# Mutations at the interface of a minibinder for methylated-DNA--protein-cysteine methyltransferase

The target, methylated-DNA--protein-cysteine methyltransferase: MDGSCIRCYDSPLGRLIITADDIGITEVCFGDGDDVPETDSNPHIDDAIGWLDTYFDGSEPENTVSLHMIGTDFQMSVWDELLKIPYGHTTTYGEIAERIAKMRGIEHMSAQAVGNAIGRNPVAVIVPCHRVIGKDGSMTGYAGGIDRKVGLLRIEGILSE

The starting design, an 89-residue minibinder: SKHYNPEDDREAERLINEAYATADRVEADMKSLPLDQELKNEFVSQVNGIFDALSEIEREYPYISRYLKRRISRLKIRLDRMYDYIARQ

Computed backbone of the complex, before any changes:
Amino acid sequence: MDGSCIRCYDSPLGRLIITADDIGITEVCFGDGDDVPETDSNPHIDDAIGWLDTYFDGSEPENTVSLHMIGTDFQMSVWDELLKIPYGHTTTYGEIAERIAKMRGIEHMSAQAVGNAIGRNPVAVIVPCHRVIGKDGSMTGYAGGIDRKVGLLRIEGILSE
Amino acid sequence: SKHYNPEDDREAERLINEAYATADRVEADMKSLPLDQELKNEFVSQVNGIFDALSEIEREYPYISRYLKRRISRLKIRLDRMYDYIARQ
């Protein structure tokens, strides 16, 4: 996308790579990349950095970050459900699947299909896919790795130190 | 094993081809007639089954080639769109 901006953010859990276009944040991912060719910032990245500063200080961010997420309507539905999970709370893959089924007027939605869409979340941390856990409390299925998922949950006070 | 195995690639490819064939059949069937609520539930159940099969392939064969992993990924996007087609009916 022309006009894309890229910036790095050093978090306690590792380096984040933040990408945005003129519309909003298109990607936030954990990266151990040696050379990320950073650009000039833009207002959306500045907003995301402020949000992340508050979050990693251990507080719930109040500001809004403009997002430009692209996917199928199914993916967008799942990502919208992620955004509804309150700070400091969790839900399960099955519970999201039930909410999607209800919204679509069908009896049953695959938790595996929902899990796949969750794993394709392009905007880590800000879109809180880390707040989704297994029915048994299992922490599998985080793109940044289980250690980072546990770290995020600890920051939010869901898991103790 | 924890590394690439040509036998695993061959078996995974057979299963992936079967999943694609199932998706082709489901898509043709669901587009061939008007969908009432019972049929919507039935076709969603069939798409659910294909996702579950792909997840099982990934669990059983975690070290298959990048080519086969891309085929799985492309089919999952198609399955998302099949869910979307059913929802719009």
């Amino acid at each position: 996308m022309d006009g894309s901006c890229i910036r790095c953010y050093d978090s306690p859990l590792g380096r984040l790579i933040i990408t945005a276009d003129d519309i909003g944040i298109t990607e936030v991912c954990f990266g151990d990349g040696d050379d990320v060719p950073e650009t000039d910032s833009n207002p959306h990245i500045d907003d995301a950095i402020g949000w992340l500063d508050t979050y990693f200080d251990g507080s719930e961010p109040e500001n809004t970050v403009s997002l430009h997420m692209i996917g199928t309507d199914f993916q967008m539905s799942v990502w919208d459900e992620l955004l509804k999970i309150p700070y400091g709370h969790t839900t399960t893959y099955g519970e999201i699947a039930e909410r999607i089924a209800k919204m679509r007027g069908i009896e049953h939605m695959s938790a595996q299909a929902v899990g796949n869409a969750i794993g394709r979340n392009p905007v880590a941390v800000i879109v809180p896919c880390h707040r989704v856990i297994g029915k048994d409390g299992s922490m599998t299925g985080y793109a940044g790795g289980i250690d980072r998922k546990v770290g995020l949950l600890r920051i939010e006070g869901i898991l103790s130190e | 094993s924890k590394h690439y195995n040509p036998e695993d690639d061959r078996e995974a490819e057979r299963l992936i081809n079967e999943a694609y064939a199932t998706a082709d059949r489901v898509e043709a069937d669901m587009k061939s007639l008007p969908l009432d609520q019972e049929l919507k539930n039935e076709f969603v159940s069939q798409v659910n089954g294909i996702f579950d099969a792909l997840s099982e392939i990934e669990r059983e064969y975690p070290y298959i080639s990048r080519y086969l992993k891309r085929r799985i990924s492309r089919l999952k996007i198609r399955l998302d769109r099949m869910y979307d087609y059913i929802a719009r009916q």

The site comprised a target loop from Gly105 to Ser110, the flanking helical residues Arg104, Gln112, Ala113, Asn116 and Arg120, and a patch from Thr72 to Gln75. The binder's second helix ran along the loop, hydrogen bonding to its backbone. Its third helix stretched from target Arg120 to target Phe74 and Arg104.

All structures were computed, and each effect on binding was estimated from the modelled interface rather than measured. Every candidate was made from, and compared with, the current lead, initially the starting design.

## Candidate 1: Phe51Asn

Phe51, on the binder's second helix, rested against target Ala113 and Asn116. With asparagine in its place, the candidate was predicted to bind far worse. No reliable complex emerged, so there were no new contacts to explain why this polar amide fared so poorly.

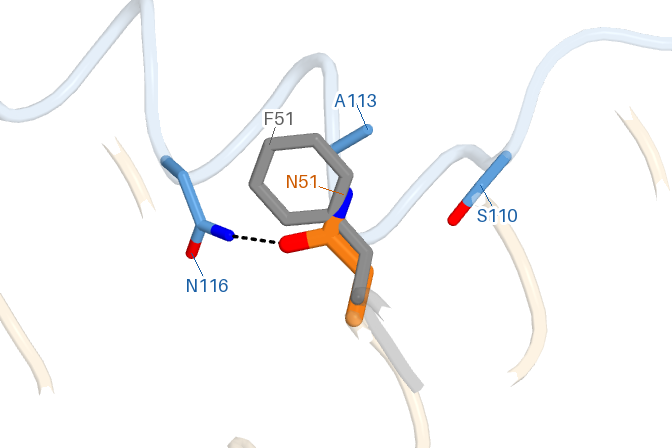
Phe51Asn beside target Ser110, Ala113 and Asn116, with the old side chain gray, the new one orange and target residues blue. Each close-up shows one of several predicted models, with close polar atoms joined by dashes; the text goes by what most predictions agree on, which may be fewer bonds.

## Candidate 2: Gln37Arg, Asn41Ser and Asp52Leu

All three original residues hydrogen bonded to the target loop: Gln37 to the Gly105 backbone, Asn41 to the backbone and side chain of Glu107, and Asp52 to Ser110. Predicted binding was far worse, and the binder could not be placed with confidence. Disrupting several loop bonds was a plausible cause, although no single mutation could be blamed.

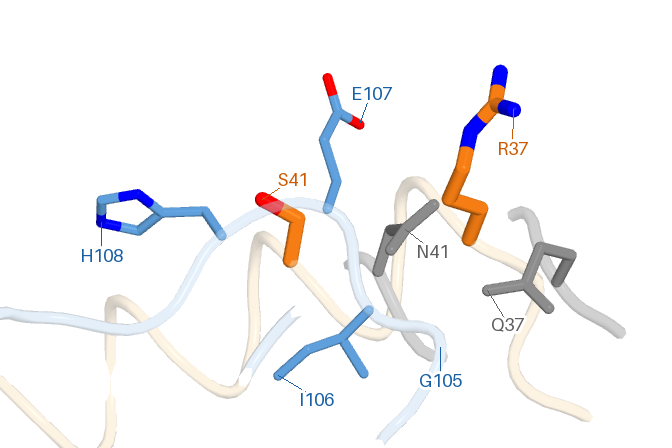
Asn41Ser and Gln37Arg with target Gly105, Ile106, Glu107 and His108.

## Candidate 3: Phe51Leu

Here leucine replaced the ring that lay against target Ala113 and Asn116. The candidate was predicted to bind far worse and had no dependable docked position. Since leucine is also nonpolar, hydrophobicity alone was apparently not what this position needed.

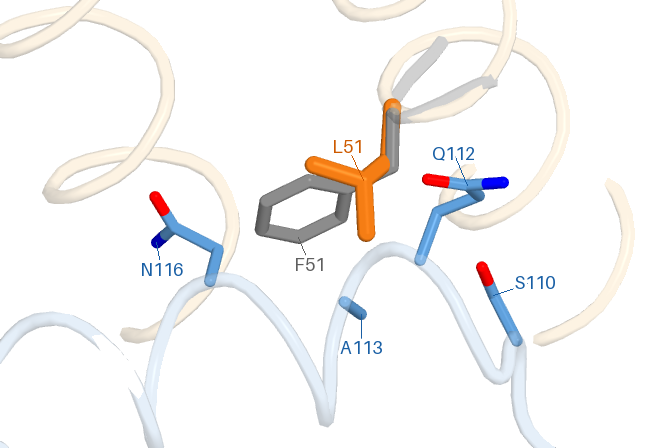
Phe51Leu, laid onto the earlier design's pose, with target Ser110, Gln112, Ala113 and Asn116.

## Candidate 4: Asp80Gln, Tyr83Arg and Asp84Val

On the binder's third helix, Asp80 touched target Thr72 and Phe74, while Tyr83 lay against target Phe74, Met109 and Ala113. Binder Asp84 hydrogen bonded to the target backbone at Asp73 and Phe74 and formed a salt bridge with target Arg104.

Together the mutations gave far worse predicted binding and no trustworthy complex. Valine cannot make aspartate's polar bonds, and arginine would bring charge to a nonpolar patch, but the individual effects were not separated.

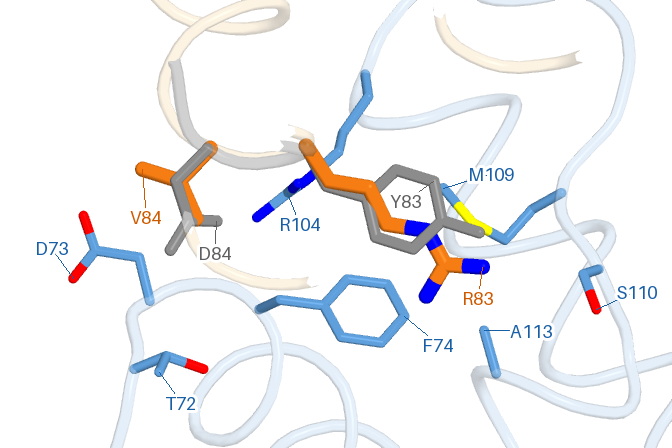
Asp84Val and Tyr83Arg, laid onto the earlier design's pose, near target Asp73, Phe74, Arg104 and Met109.

## Candidate 5: Val44Met

Binder Val44, on the second helix, sat against Ile106 in the target loop. The methionine version was predicted to bind far worse, with its placement left uncertain. Methionine is nonpolar but longer than valine, so it may not have fitted between helix and loop.

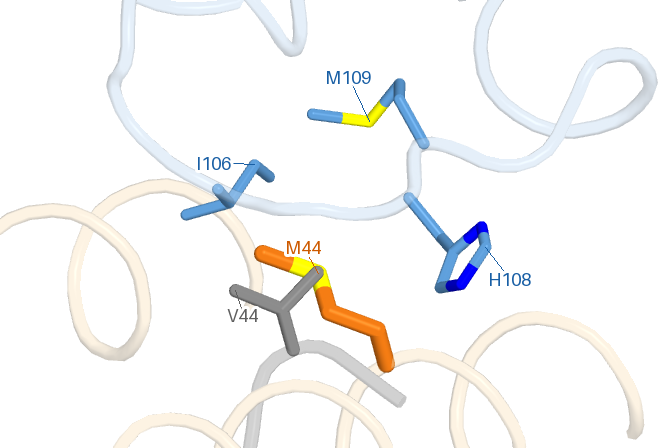
Val44Met with target Ile106, His108 and Met109.

## Candidate 6: Val44Ser

The same valine, the partner of target Ile106, became a small polar serine. Predicted binding was worse. Serine still touched Ile106, but binder Asn41 lost its hydrogen bond to the target Glu107 side chain. Taken with methionine, this suggested a preference for a compact nonpolar residue.

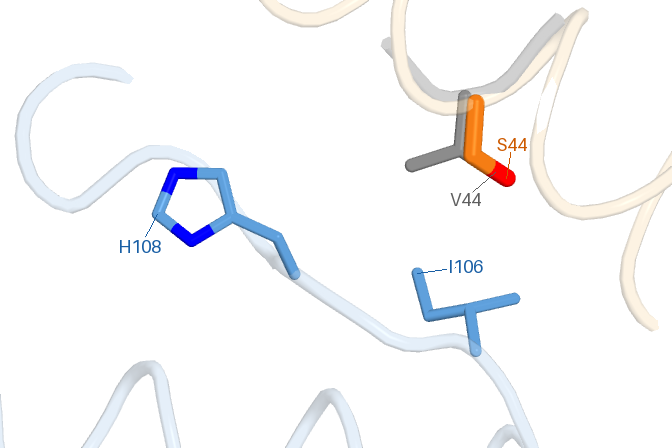
Val44Ser with target Ile106 and His108.

## Candidate 7: Lys76Gln

Lys76, on the binder's third helix, leaned on target Asn116. With glutamine there, the candidate was predicted to bind better and became the current lead. Gln76 kept that contact and added a hydrogen bond to target Arg120. A neutral amide can accept a hydrogen bond from arginine, whereas a charged lysine cannot, which probably explained the gain.

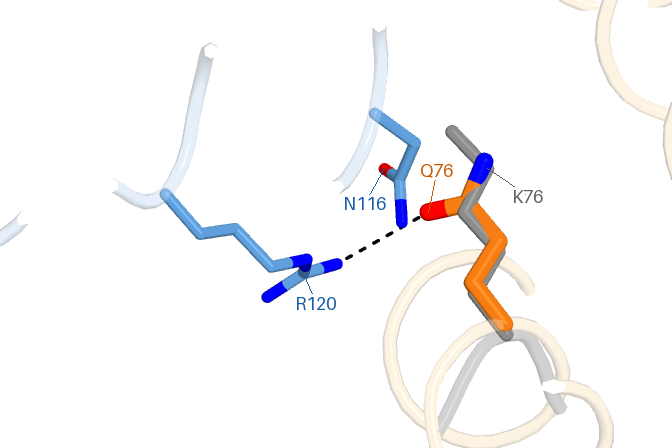
Lys76Gln with target Asn116 and Arg120.

## Candidate 8: Phe51Ala

This mutation cut binder Phe51, which contacted target Ala113 and Asn116, down to a methyl group. Predicted binding improved, and Ala51 joined Gln76 in the current lead.

Alanine touched only target Ala113, and binder Asp80 lost its hydrogen bond to target Thr72, so the contacts did not explain the gain. Perhaps a very small residue let the helix settle, while asparagine and leucine offered neither that room nor the ring's flat packing surface. Two poor substitutions had not meant that the original was the best choice.

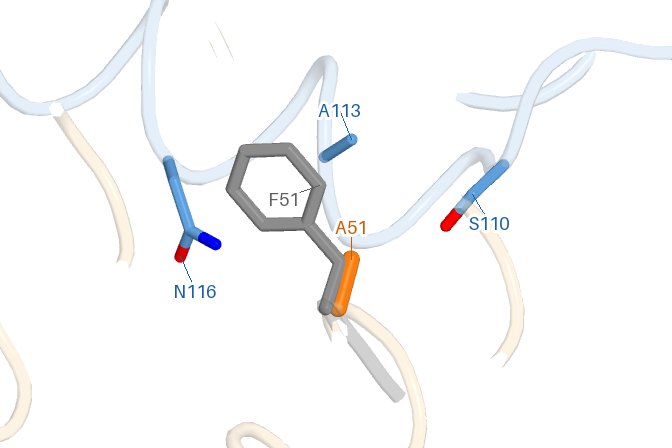
Phe51Ala with target Ser110, Ala113 and Asn116.

## Candidate 9: Arg81His

Binder Arg81, on the third helix, only grazed target Thr72. Histidine left predicted binding about the same and was not kept. Its ring made fuller contact with Thr72, but packing at this edge of the site seemed to matter little.

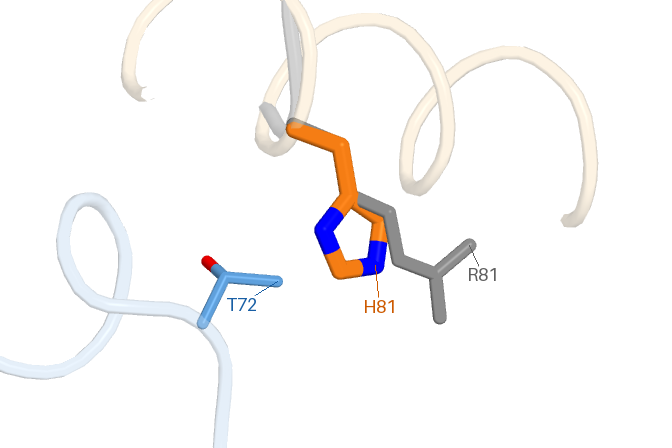
Arg81His with target Thr72.

## Candidate 10: Ile77Leu

Ile77, also on the binder's third helix, lay against target Arg120. Its isomer leucine was predicted to bind about equally well, and isoleucine stayed. Leu77 merely brushed target Thr72, Gln75 and Arg120, suggesting that the exact packing here was not critical.

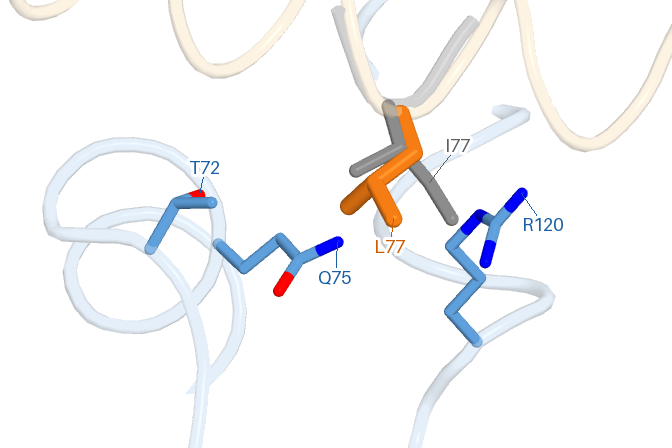
Ile77Leu with target Thr72, Gln75 and Arg120.

## Candidate 11: Ile77Trp, Asp84Met and Ala87Leu

Binder Ile77 touched target Arg120, and binder Ala87 touched target Arg104. Between them, Asp84 paired with that same Arg104 and bonded to the target backbone at Asp73 and Phe74.

The candidate was predicted to bind far worse, without a credible bound arrangement. As in candidate 4, losing the aspartate's polar bonds was a possible cause, but three larger side chains could also have crowded the interface.

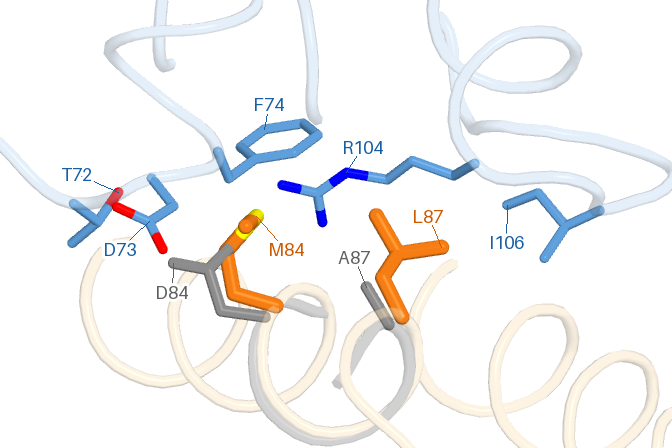
Asp84Met and Ala87Leu, laid onto the earlier design's pose, near target Asp73, Phe74, Arg104 and Ile106.

## Candidate 12: Asn48Gln

Asn48, on the binder's second helix, hydrogen bonded to the backbone of target His108 and Ser110 and nestled against target Met109 and Ser110. Lengthening it by one methylene made predicted binding far worse, and no convincing complex remained. Because the amide was preserved, reach was the likely problem: backbone partners have little freedom to follow a displaced side chain.

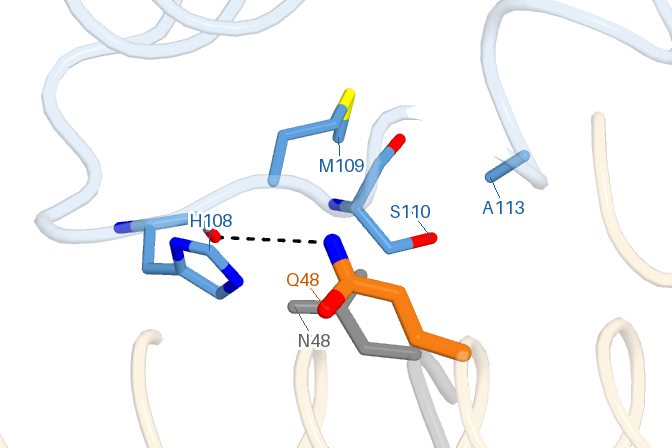
Asn48Gln with target His108, Met109, Ser110 and Ala113.

## Candidate 13: Glu38Arg, Ser73Asp and Gln76Lys

Binder Glu38 had no lasting contact with the target. Binder Ser73 and Gln76 both hydrogen bonded to target Arg120, and in the current lead Gln76 also bonded to target Asn116. Predicted binding was essentially unchanged, and none of the mutations was kept.

Asp73 of the binder formed a salt bridge with target Arg120, Lys76 bonded only to target Asn116, and Arg38 found no steady partner. The new salt bridge may have offset the loss of glutamine's bond to Arg120, although this was not tested separately.

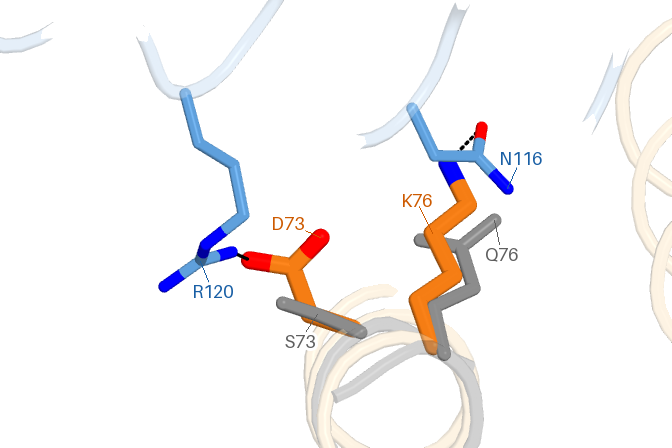
Gln76Lys and Ser73Asp with target Asn116 and Arg120.

## Candidate 14: Ser55Thr

Binder Ser55, on the second helix, rested on target Gln112. Threonine made no clear difference to predicted binding, so the current lead stood. It touched the same residue, and its extra methyl group was apparently tolerated without adding anything useful.

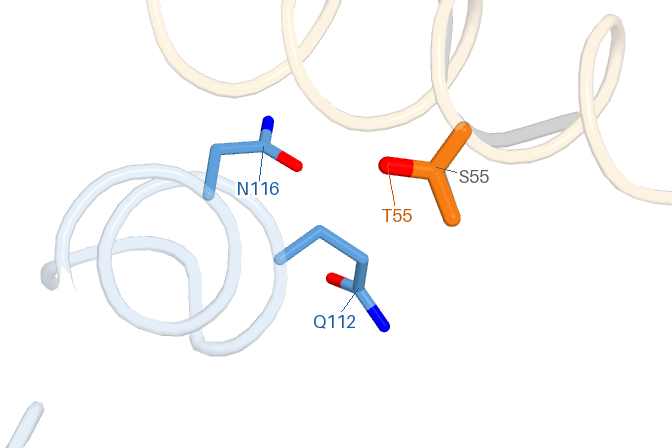
Ser55Thr with target Gln112 and Asn116.

## Candidate 15: Ala19Leu, Glu42Lys and Ser55Gly

Neither Ala19, on the binder's first helix, nor Glu42, on its second, consistently touched the target, while Ser55 contacted target Gln112. This candidate was predicted to bind better, and all three mutations entered the current lead.

Leu19 and Lys42 remained without steady target partners, and Gly55 hardly reached Gln112. Binder Arg59, however, gained a hydrogen bond to Gln112, while binder Gln76 lost its bond to target Asn116. Removing the serine side chain may have made room for the new bond, but the other mutations could have contributed through the binder's fold or charge.

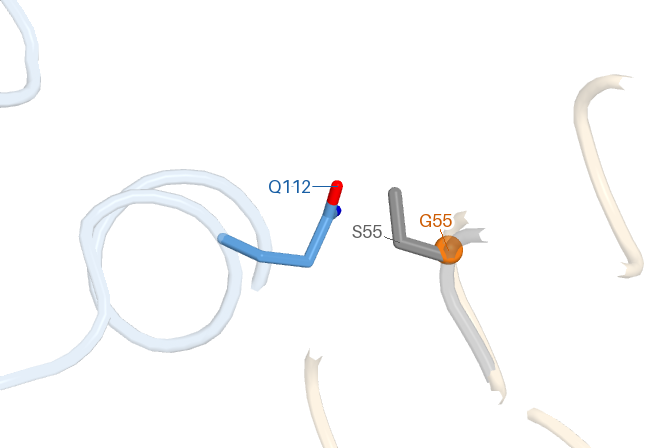
Ser55Gly with target Gln112.

## Candidate 16: Ala51Glu, Ile77Gln and Ala87Trp

Binder Ala51, Ile77 and Ala87 lay against target Ala113, Arg120 and Arg104, respectively. Replacing all three gave worse predicted binding, and the candidate was set aside.

Glu51 hydrogen bonded to target Asn116, Gln77 bonded to target Gln75, and Trp87 spread over target Phe74, Ile100 and Arg104. Yet binder Asp84 lost its salt bridge with Arg104 and traded packing against Phe74 for target Thr72, and the backbone of binder Tyr83 lost its bond to Arg104. The bulky tryptophan may have disturbed this network, though enlarging position 51 could also have hurt.

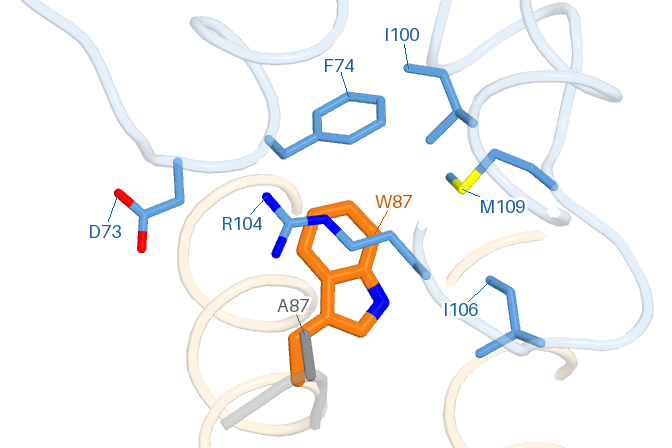
Ala87Trp with target Asp73, Phe74, Ile100, Arg104, Ile106 and Met109.

## The final design

Candidate 15 was the best overall, carrying Ala19Leu, Glu42Lys, Phe51Ala, Ser55Gly and Lys76Gln. It was predicted to bind far better than the starting design, with a confidently modelled interface.

Its sequence: SKHYNPEDDREAERLINELYATADRVEADMKSLPLDQELKNKFVSQVNGIADALGEIEREYPYISRYLKRRISRLQIRLDRMYDYIARQ

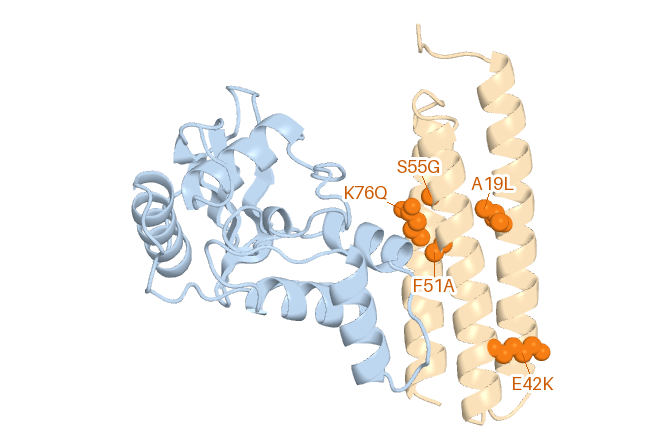
The whole final complex, with the target pale blue, the binder pale orange and side chains that differ from the start as orange spheres.

## What this target wants from a binder

Along the target loop, the predictions favored precisely sized side chains on the binder's second helix. Asparagine at 48 bonded to the target backbone, and compact, nonpolar valine at 44 met target Ile106. Binder Gln37, Asn41 and Asp52 supplied further hydrogen bonds, though they were tested only together. Alanine was the best residue tried at 51, opposite target Ala113, while glycine at 55 was favored only as part of a combination.

On the third helix, the predictions favored a hydrogen bond acceptor facing target Arg120, such as glutamine at 76. The best models also kept an aromatic Tyr83 against target Phe74 and Met109, Asp80 beside Phe74, and Asp84 and a small Ala87 at target Arg104, although the evidence for these came from grouped mutations. Binder positions 77 and 81 tolerated the single changes tried.

The predictions argued against lengthening residues 44 or 48, placing serine at 44, and putting asparagine or leucine at 51. They also disfavored combinations that disrupted the bonds to the target loop or those around target Arg104, where even several added contacts did not make up for the loss.